# Mutational analysis of a nanobody against a ModE-family regulator

The target was a putative ModE-family transcriptional regulator from Chthoniobacter, possibly a single domain of it. The site was a largely helical surface mixing polar and nonpolar side chains.

Target sequence: MTEPTLKVRVRIMNDEQIAFGPGKAQLLESLLATGSLNRTASLMKMSYVKALSLARTMNEQFAQPLVELARGGKQGGGTHVTELGRKVLAEYQAMADATEKAARPSWLRLRKLLRA

Starting nanobody (VHH, 126 residues): EVQLVESGGGLVQPGGSLRLSCAASGRTSSIKSMAWFRQAPGQEREFVAGIGVFFGTKLYADSVRGRFTNSRDNSKNTLYLQMNSLRAEDTAVYYCAASDTFFSNYNNPASEFQYWGQGTLVTVSS

In silico complex, binder last:
């Protein structure tokens, strides 16, 4: 038996495109952990082609790449998160945490209205 | 400072199960990754399972993949390790570790973790 929980998802919009959000942030965290875009795709339950597209579209939204995409490496070996990518991920996580904390009083009041 | 306290260790028969817990307290807001390591007598400390704090990205050592499940309860700052199909070679002191850096590299050596628990003994024996 589980209690209801709050999950806050932040999206940074550039016009109508998502510049950065939960999917791209999860890609960075997973790539940091694995060092492999192919293993990252596996962990996120998506195809390699989709993971590559996500990485490329993410890079297009920033002045410098967040991910250096390797060529010729097996399973995306040699693909890694840049220093800018690490900084962006850290700021995103800080922003998401701050947003969740700010929402907590309203969340606690709303929680009392949910089915017991 | 971050403090980590493990619990749930004990004696179990081969094929049995145990669930380890690691409660984190103190300045936990800077923690970006957590992991389980283990150390058998006379051996080096060995990575078992890791987790990214924000999205819950999980990694497992090959020796435990499919048998152990790592999970984290963010609201309670508690890391869990569900250990199933235990074998004699799983006997070790299990340590919880935390880092203020992102989980990086295929091999996550113990030196990347700043905070450690005191360990909980798991013995798998007939």
């Amino acid at each position: 038996m589980t209690e209801p929980t709050l999950k806050v998802r932040v999206r940074i919009m550039n016009d109508e495109q998502i510049a950065f959000g939960p999917g791209k942030a999860q890609l960075l965290e997973s790539l940091l952990a694995t060092g492999s875009l192919n293993r990252t795709a596996s962990l996120m339950k998506m195809s390699y082609v989709k993971a590559l597209s996500l990485a490329r579209t993410m890079n297009e939204q920033f002045a410098q790449p967040l991910v250096e995409l390797a060529r010729g490496g097996k399973q995306g070996g040699g693909t890694h998160v840049t220093e800018l990518g690490r900084k962006v991920l850290a700021e995103y996580q800080a922003m998401a945490d701050a947003t969740e904390k700010a929402a907590r009083p309203s969340w606690l009041r709303l929680r009392k209205l949910l089915r017991a | 400072e971050v403090q980590l306290v493990e619990s749930g260790g004990g004696l179990v028969q081969p094929g049995g199960s145990l669930r380890l817990s690691c409660a984190a307290s103190g300045r936990t807001s800077s923690i970006k990754s957590m992991a389980w390591f283990r150390q058998a007598p006379g051996q080096e400390r060995e990575f078992v399972a890791g987790i990214g704090v924000f999205f819950g990205t999980k990694l497992y050592a090959d020796s435990v993949r499919g048998r152990f499940t790592n999970s984290r309860d963010n609201s309670k700052n508690t890391l869990y390790l569900q250990m199933n199909s235990l074998r004699a070679e799983d006997t070790a002191v299990y340590y919880c570790a935390a880092s203020d850096t992102f989980f990086s590299n295929y091999n996550n050596p113990a030196s990347e973790f700043q905070y450690w628990g005191q360990g909980t003994l798991v013995t798998v024996s007939s």

Residues are numbered sequentially along each chain, not by an antibody scheme. All structures and binding changes were computed rather than measured, reflecting the predicted quality of each variant's interface.

Initially, the binder's CDR2 residues F54, F55 and T57 hydrogen-bonded to target E29, with F54 also resting on target Y92, Q93 and A96. In CDR3, F102 lay against target L32, R86, L89, A90 and Q93, and F103 against A33. Each variant was built on the best design so far, termed the working design.

## 1. F55L

Benchmarked against the starting design, the F55L variant ranked higher for predicted binding. The smaller CDR2 side chain lost target P22 but kept A25, Q26 and the backbone hydrogen bond to E29. Binder G56 and T57 gained hydrogen bonds to target E29 and Q26, respectively, and F54 reached L89, although F102 lost Q93. Leucine may have let the loop settle more closely. F55L was carried forward.

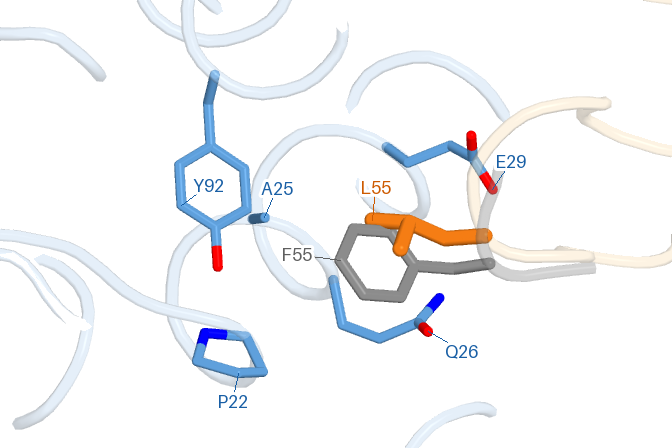
F55L near target P22, A25, Q26, E29 and Y92, with the old side chain gray, the new one orange and target residues blue. Throughout, dashed lines are the polar contacts of just the one model drawn; the text goes by what most predictions agree on, which may be fewer bonds.

## 2. V53T/F54G/L55F/F102I

With V53T/F54G/L55F/F102I, the complex was predicted to form less readily. Glycine at binder position 54 gave up the packing against target L89, Y92, Q93 and A96. F55 spread onto the first three but lacked the backbone hydrogen bond to E29. I102 retained only target L89, and T53 merely grazed Q93. Lost nonpolar coverage was a plausible cause, but no single mutation could be blamed, and the set was dropped.

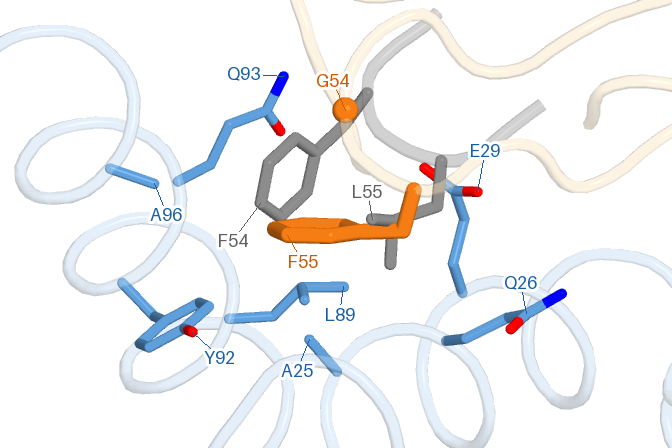
L55F and F54G beside target A25, Q26, E29, L89, Y92, Q93 and A96.

## 3. G52S

In the G52S variant, predicted recognition of the target was poorer than in the working design. Serine gave this CDR2 position a hydrogen bond to target E29, which glycine had scarcely reached. However, binder L55 and G56 lost their backbone bonds to E29, and T57 its bond to Q26. The hydroxyl apparently disrupted a better arrangement around the carboxylate, so glycine stayed.

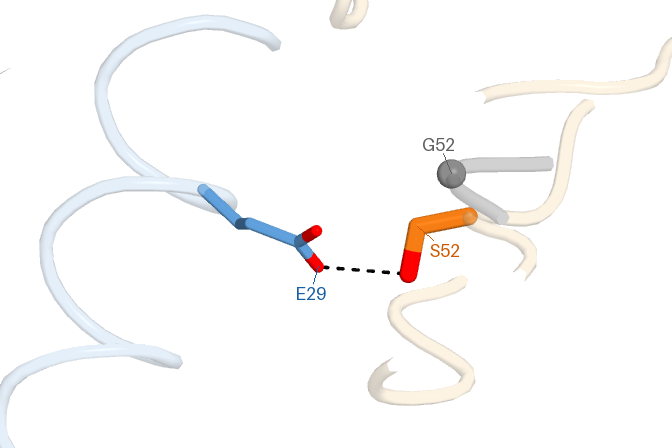
G52S next to target E29.

## 4. N105L

The N105L variant was expected to bind about as tightly as the working design. This CDR3 position kept its backbone-to-backbone hydrogen bond with target L32, an interaction that needs no particular side chain. Its packing on L32 disappeared, while binder Y106 gained contact with target G35. N105 was retained.

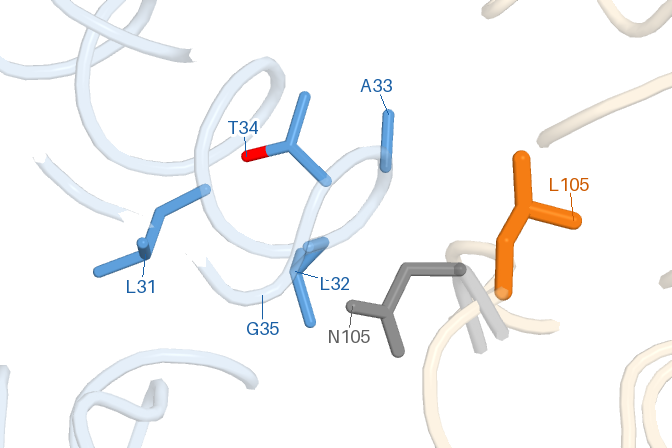
N105L alongside target L31, L32, A33, T34 and G35.

## 5. F102I

Introducing F102I produced a large decline in predicted binding. The CDR3 phenylalanine had covered a nonpolar patch of target L32, L89 and A90; with isoleucine, the binder could not be placed reliably. A shorter, branched side chain probably filled this patch poorly, although the same mutation had been less damaging among the changes of variant 2. It was rejected.

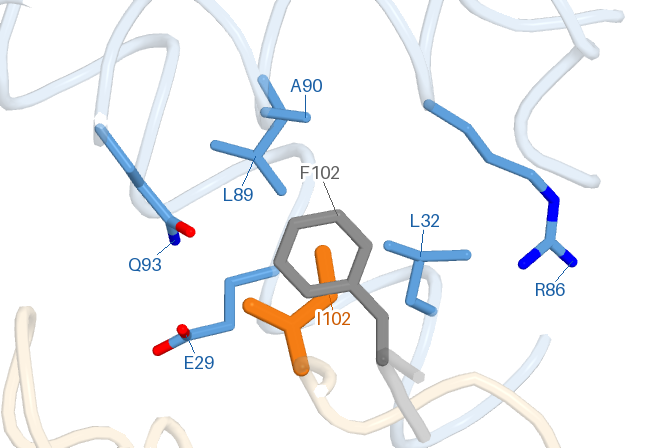
F102I with target E29, L32, R86, L89, A90 and Q93.

## 6. F102W

Compared with the working design, the F102W variant ranked lower for predicted binding. Tryptophan kept target L32 and L89 and reached E29 and Q93, but lost A90, while binder N105 stopped packing on L32. The larger ring seemed to sit differently on the patch, suggesting that shape mattered as well as aromaticity. F102 stayed.

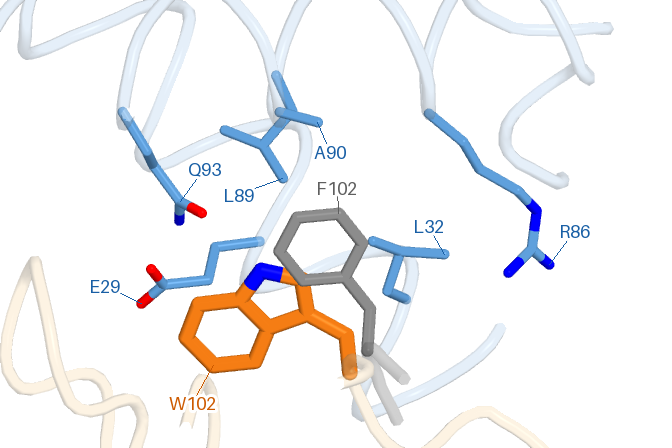
F102W with target E29, L32, R86, L89, A90 and Q93.

## 7. S104R

After S104R, the complex was predicted to form far less readily. The CDR3 serine had made only marginal contact with target L32, yet arginine left the binder without a reliable docking position. The contacts did not explain this; a long, charged side chain may have crowded the interface or disturbed the loop. Serine was kept.

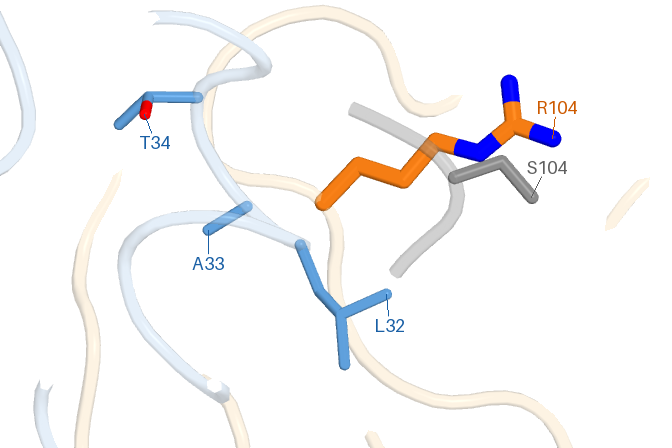
S104R, overlaid on the earlier design's pose, near target L32, A33 and T34.

## 8. T57S

In the T57S variant, modelled recognition was far poorer than in the working design. This CDR2 threonine had hydrogen-bonded to target Q26, E29 and S30 and packed against the last two. Serine preserves the hydroxyl, but no dependable binding mode emerged. The threonine methyl group may have supplied packing and oriented the hydroxyl. T57 was retained.

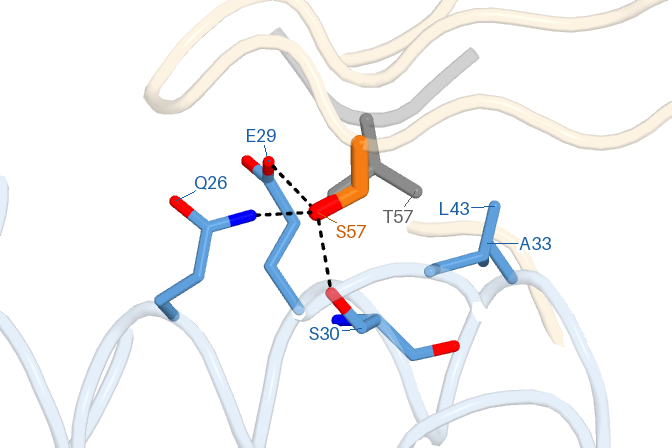
T57S near target Q26, E29, S30, A33 and L43.

## 9. L55F/G56L/F103Y/S104N

The L55F/G56L/F103Y/S104N variant was expected to bind far more weakly, and its position on the target was uncertain. Binder L55 and G56 had both made backbone hydrogen bonds to target E29, while F103 had covered L32 and A33. Replacing glycine could have strained CDR2, but all four side chains grew and their effects were inseparable. None was adopted.

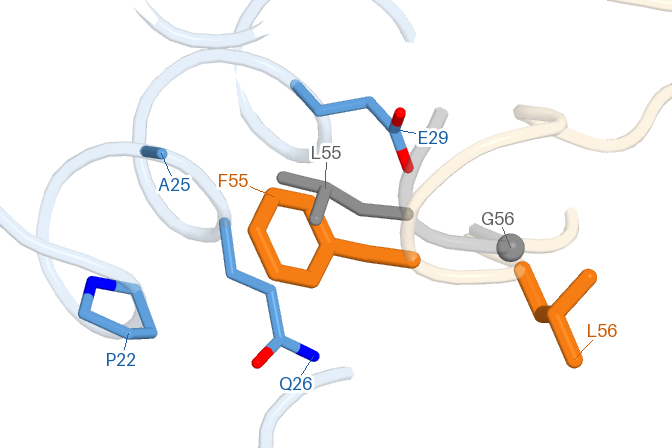
L55F and G56L beside target P22, A25, Q26 and E29.

## 10. F103L

Introducing F103L improved predicted binding. The CDR3 leucine still packed on target A33 and gained a backbone-to-backbone hydrogen bond with it, although both L103 and binder N105 ceased packing on target L32. The smaller side chain may have allowed the two main chains to approach. F103L joined F55L in the working design.

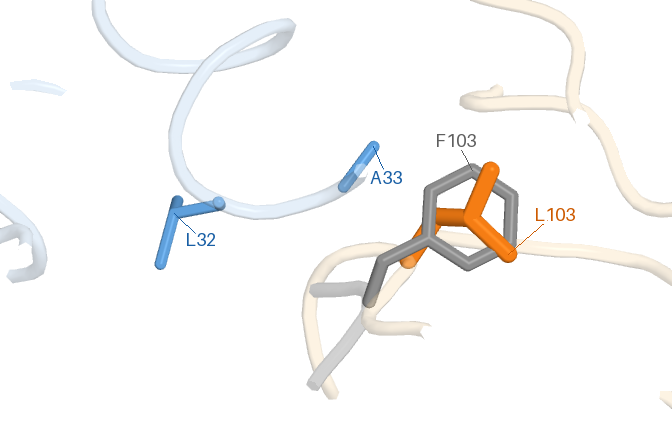
F103L against target L32 and A33.

## 11. F54L

Against the updated working design, the F54L variant ranked lower for predicted binding. Leucine kept target L89 and Q93 but lost Y92 and A96. New backbone hydrogen bonds, from binder L54 to target E29 and from binder I31 to target Q93, apparently did not offset the lost ring packing in this background. The mutation was set aside.

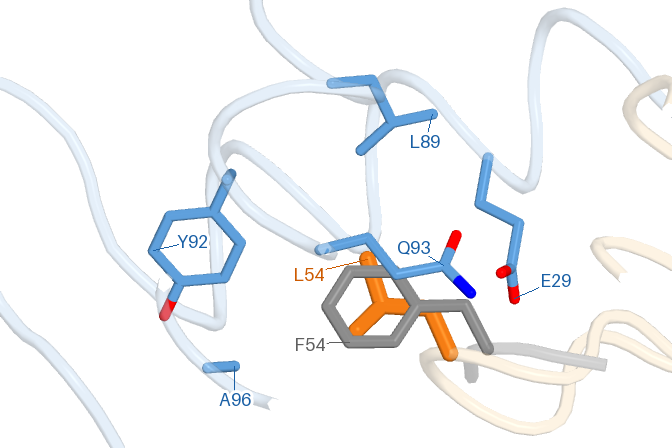
F54L with target E29, L89, Y92, Q93 and A96.

## 12. S30G/F54L/L55F/Y106R

With S30G/F54L/L55F/Y106R in the binder, the complex was predicted to form more readily. L54 now packed on target Y92 and Q93 and bonded through its backbone to E29, while F55 recovered target P22. In CDR1, I31 gained a backbone hydrogen bond to target Q93 and K32 packed on A90, although T57 in CDR2 lost its bond to Q26.

Binder position 30 made no stable contact before or after, and R106, replacing a tyrosine that skimmed target L32, sat near the like-charged R86. Neither offered an obvious benefit. Because leucine at 54 and phenylalanine at 55 had each fared worse in earlier comparisons, their value probably depended on context. No mutation could be credited alone, and all four were carried forward.

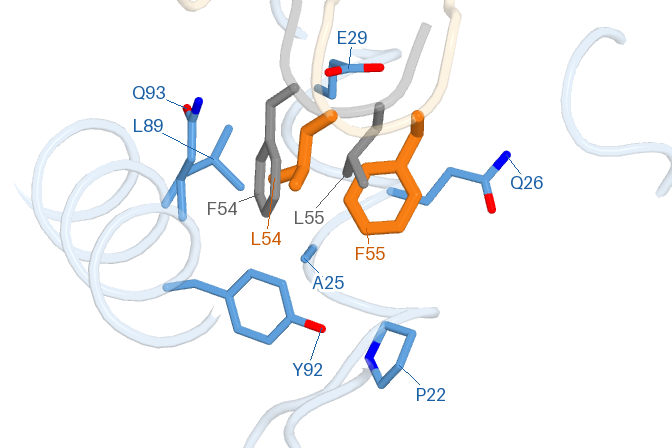
L55F and F54L beside target P22, A25, Q26, E29, L89, Y92 and Q93.

## 13. F102Q

In the F102Q variant, predicted recognition was far poorer than in the working design. Glutamine touched target L32 and L89 but lost A90. Binder L103 also lost both its packing and its backbone bond with target A33, while N105 gained contact with G35. A flexible, polar side chain presumably anchored CDR3 poorly on this nonpolar patch. F102 was kept.

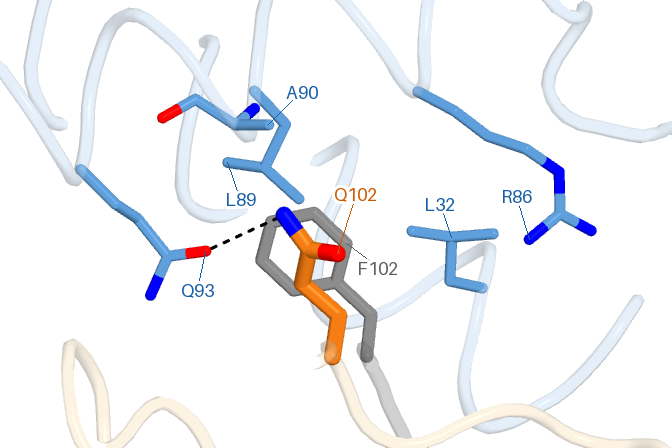
F102Q with target L32, R86, L89, A90 and Q93.

## 14. G30I/F55N/G56S/R106I

The G30I/F55N/G56S/R106I variant was expected to bind far more weakly. N55 hydrogen-bonded to the backbone of target A25, but its packing shrank from P22, A25, Q26 and E29 to Q26 alone. Binder positions 55 and 56 kept their backbone bonds to E29, I30 made no lasting contact, and I106 removed the like-charge pairing with target R86. Reduced packing at 55 was a possible but unisolated cause. The set was discarded.

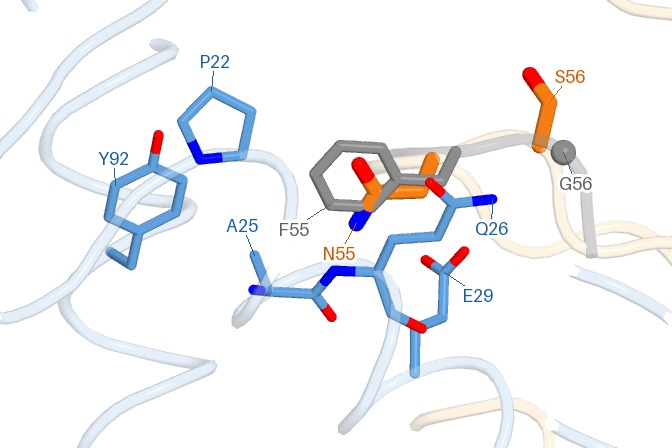
F55N and G56S near target P22, A25, Q26, E29 and Y92.

## 15. K32Q/V53A/F55W/N105T

Introducing K32Q/V53A/F55W/N105T caused a large decline in predicted binding, with no trustworthy placement of the binder. K32 had packed on target A90, V53 had brushed E29, F55 had lain along the E29 helix, and N105 had hydrogen-bonded to the backbone of L32, A33 and T34. All three CDRs changed together, so the cause was unresolved, and the working design stood.

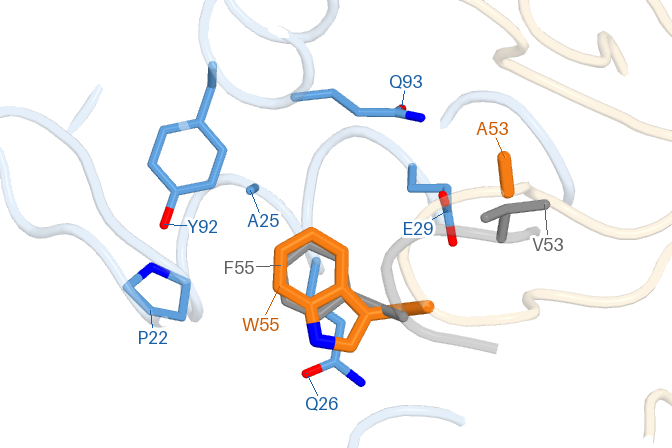
F55W and V53A with target P22, A25, Q26, E29, Y92 and Q93.

## Final design and site preferences

Variant 12 was best overall, ranking far above the start for predicted binding, with a confidently modelled interface. Its net mutations were S30G/F54L/F103L/Y106R, position 55 having returned to phenylalanine.

Final sequence: EVQLVESGGGLVQPGGSLRLSCAASGRTSGIKSMAWFRQAPGQEREFVAGIGVLFGTKLYADSVRGRFTNSRDNSKNTLYLQMNSLRAEDTAVYYCAASDTFLSNRNNPASEFQYWGQGTLVTVSS

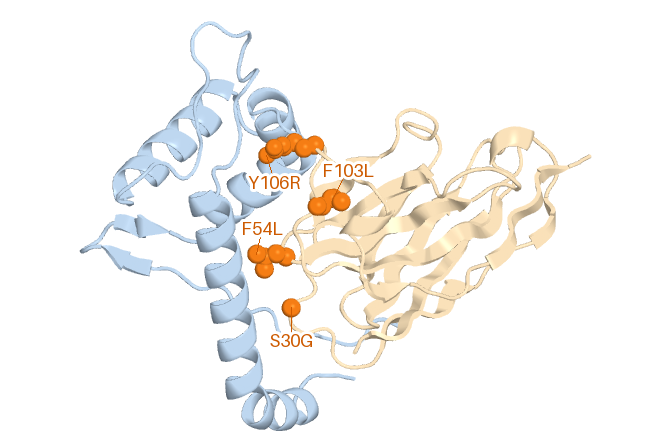
The final complex, with the target pale blue, the binder pale orange and side chains differing from the start as orange spheres.

The predictions favored a CDR2 whose backbone at positions 54 to 57 hydrogen-bonded to target E29, with glycine at 52 and threonine at 57. Binder positions 54 and 55 suited sizeable nonpolar side chains, facing target Y92 and Q93 on one side and P22, A25 and Q26 on the other; the choice between leucine and phenylalanine depended on the surrounding sequence. In CDR3, the predictions favored phenylalanine at 102 over target L32, L89 and A90, and leucine at 103 against A33, with backbone pairing along target L32 to T34.

They disfavored serine at binder 52 or 57, arginine at 104, and isoleucine, tryptophan or glutamine at 102. Glycine at 56 appeared prudent, although it was replaced only in combination with other mutations. Extra hydrogen bonds did not reliably improve predicted binding when existing packing or backbone bonds were lost.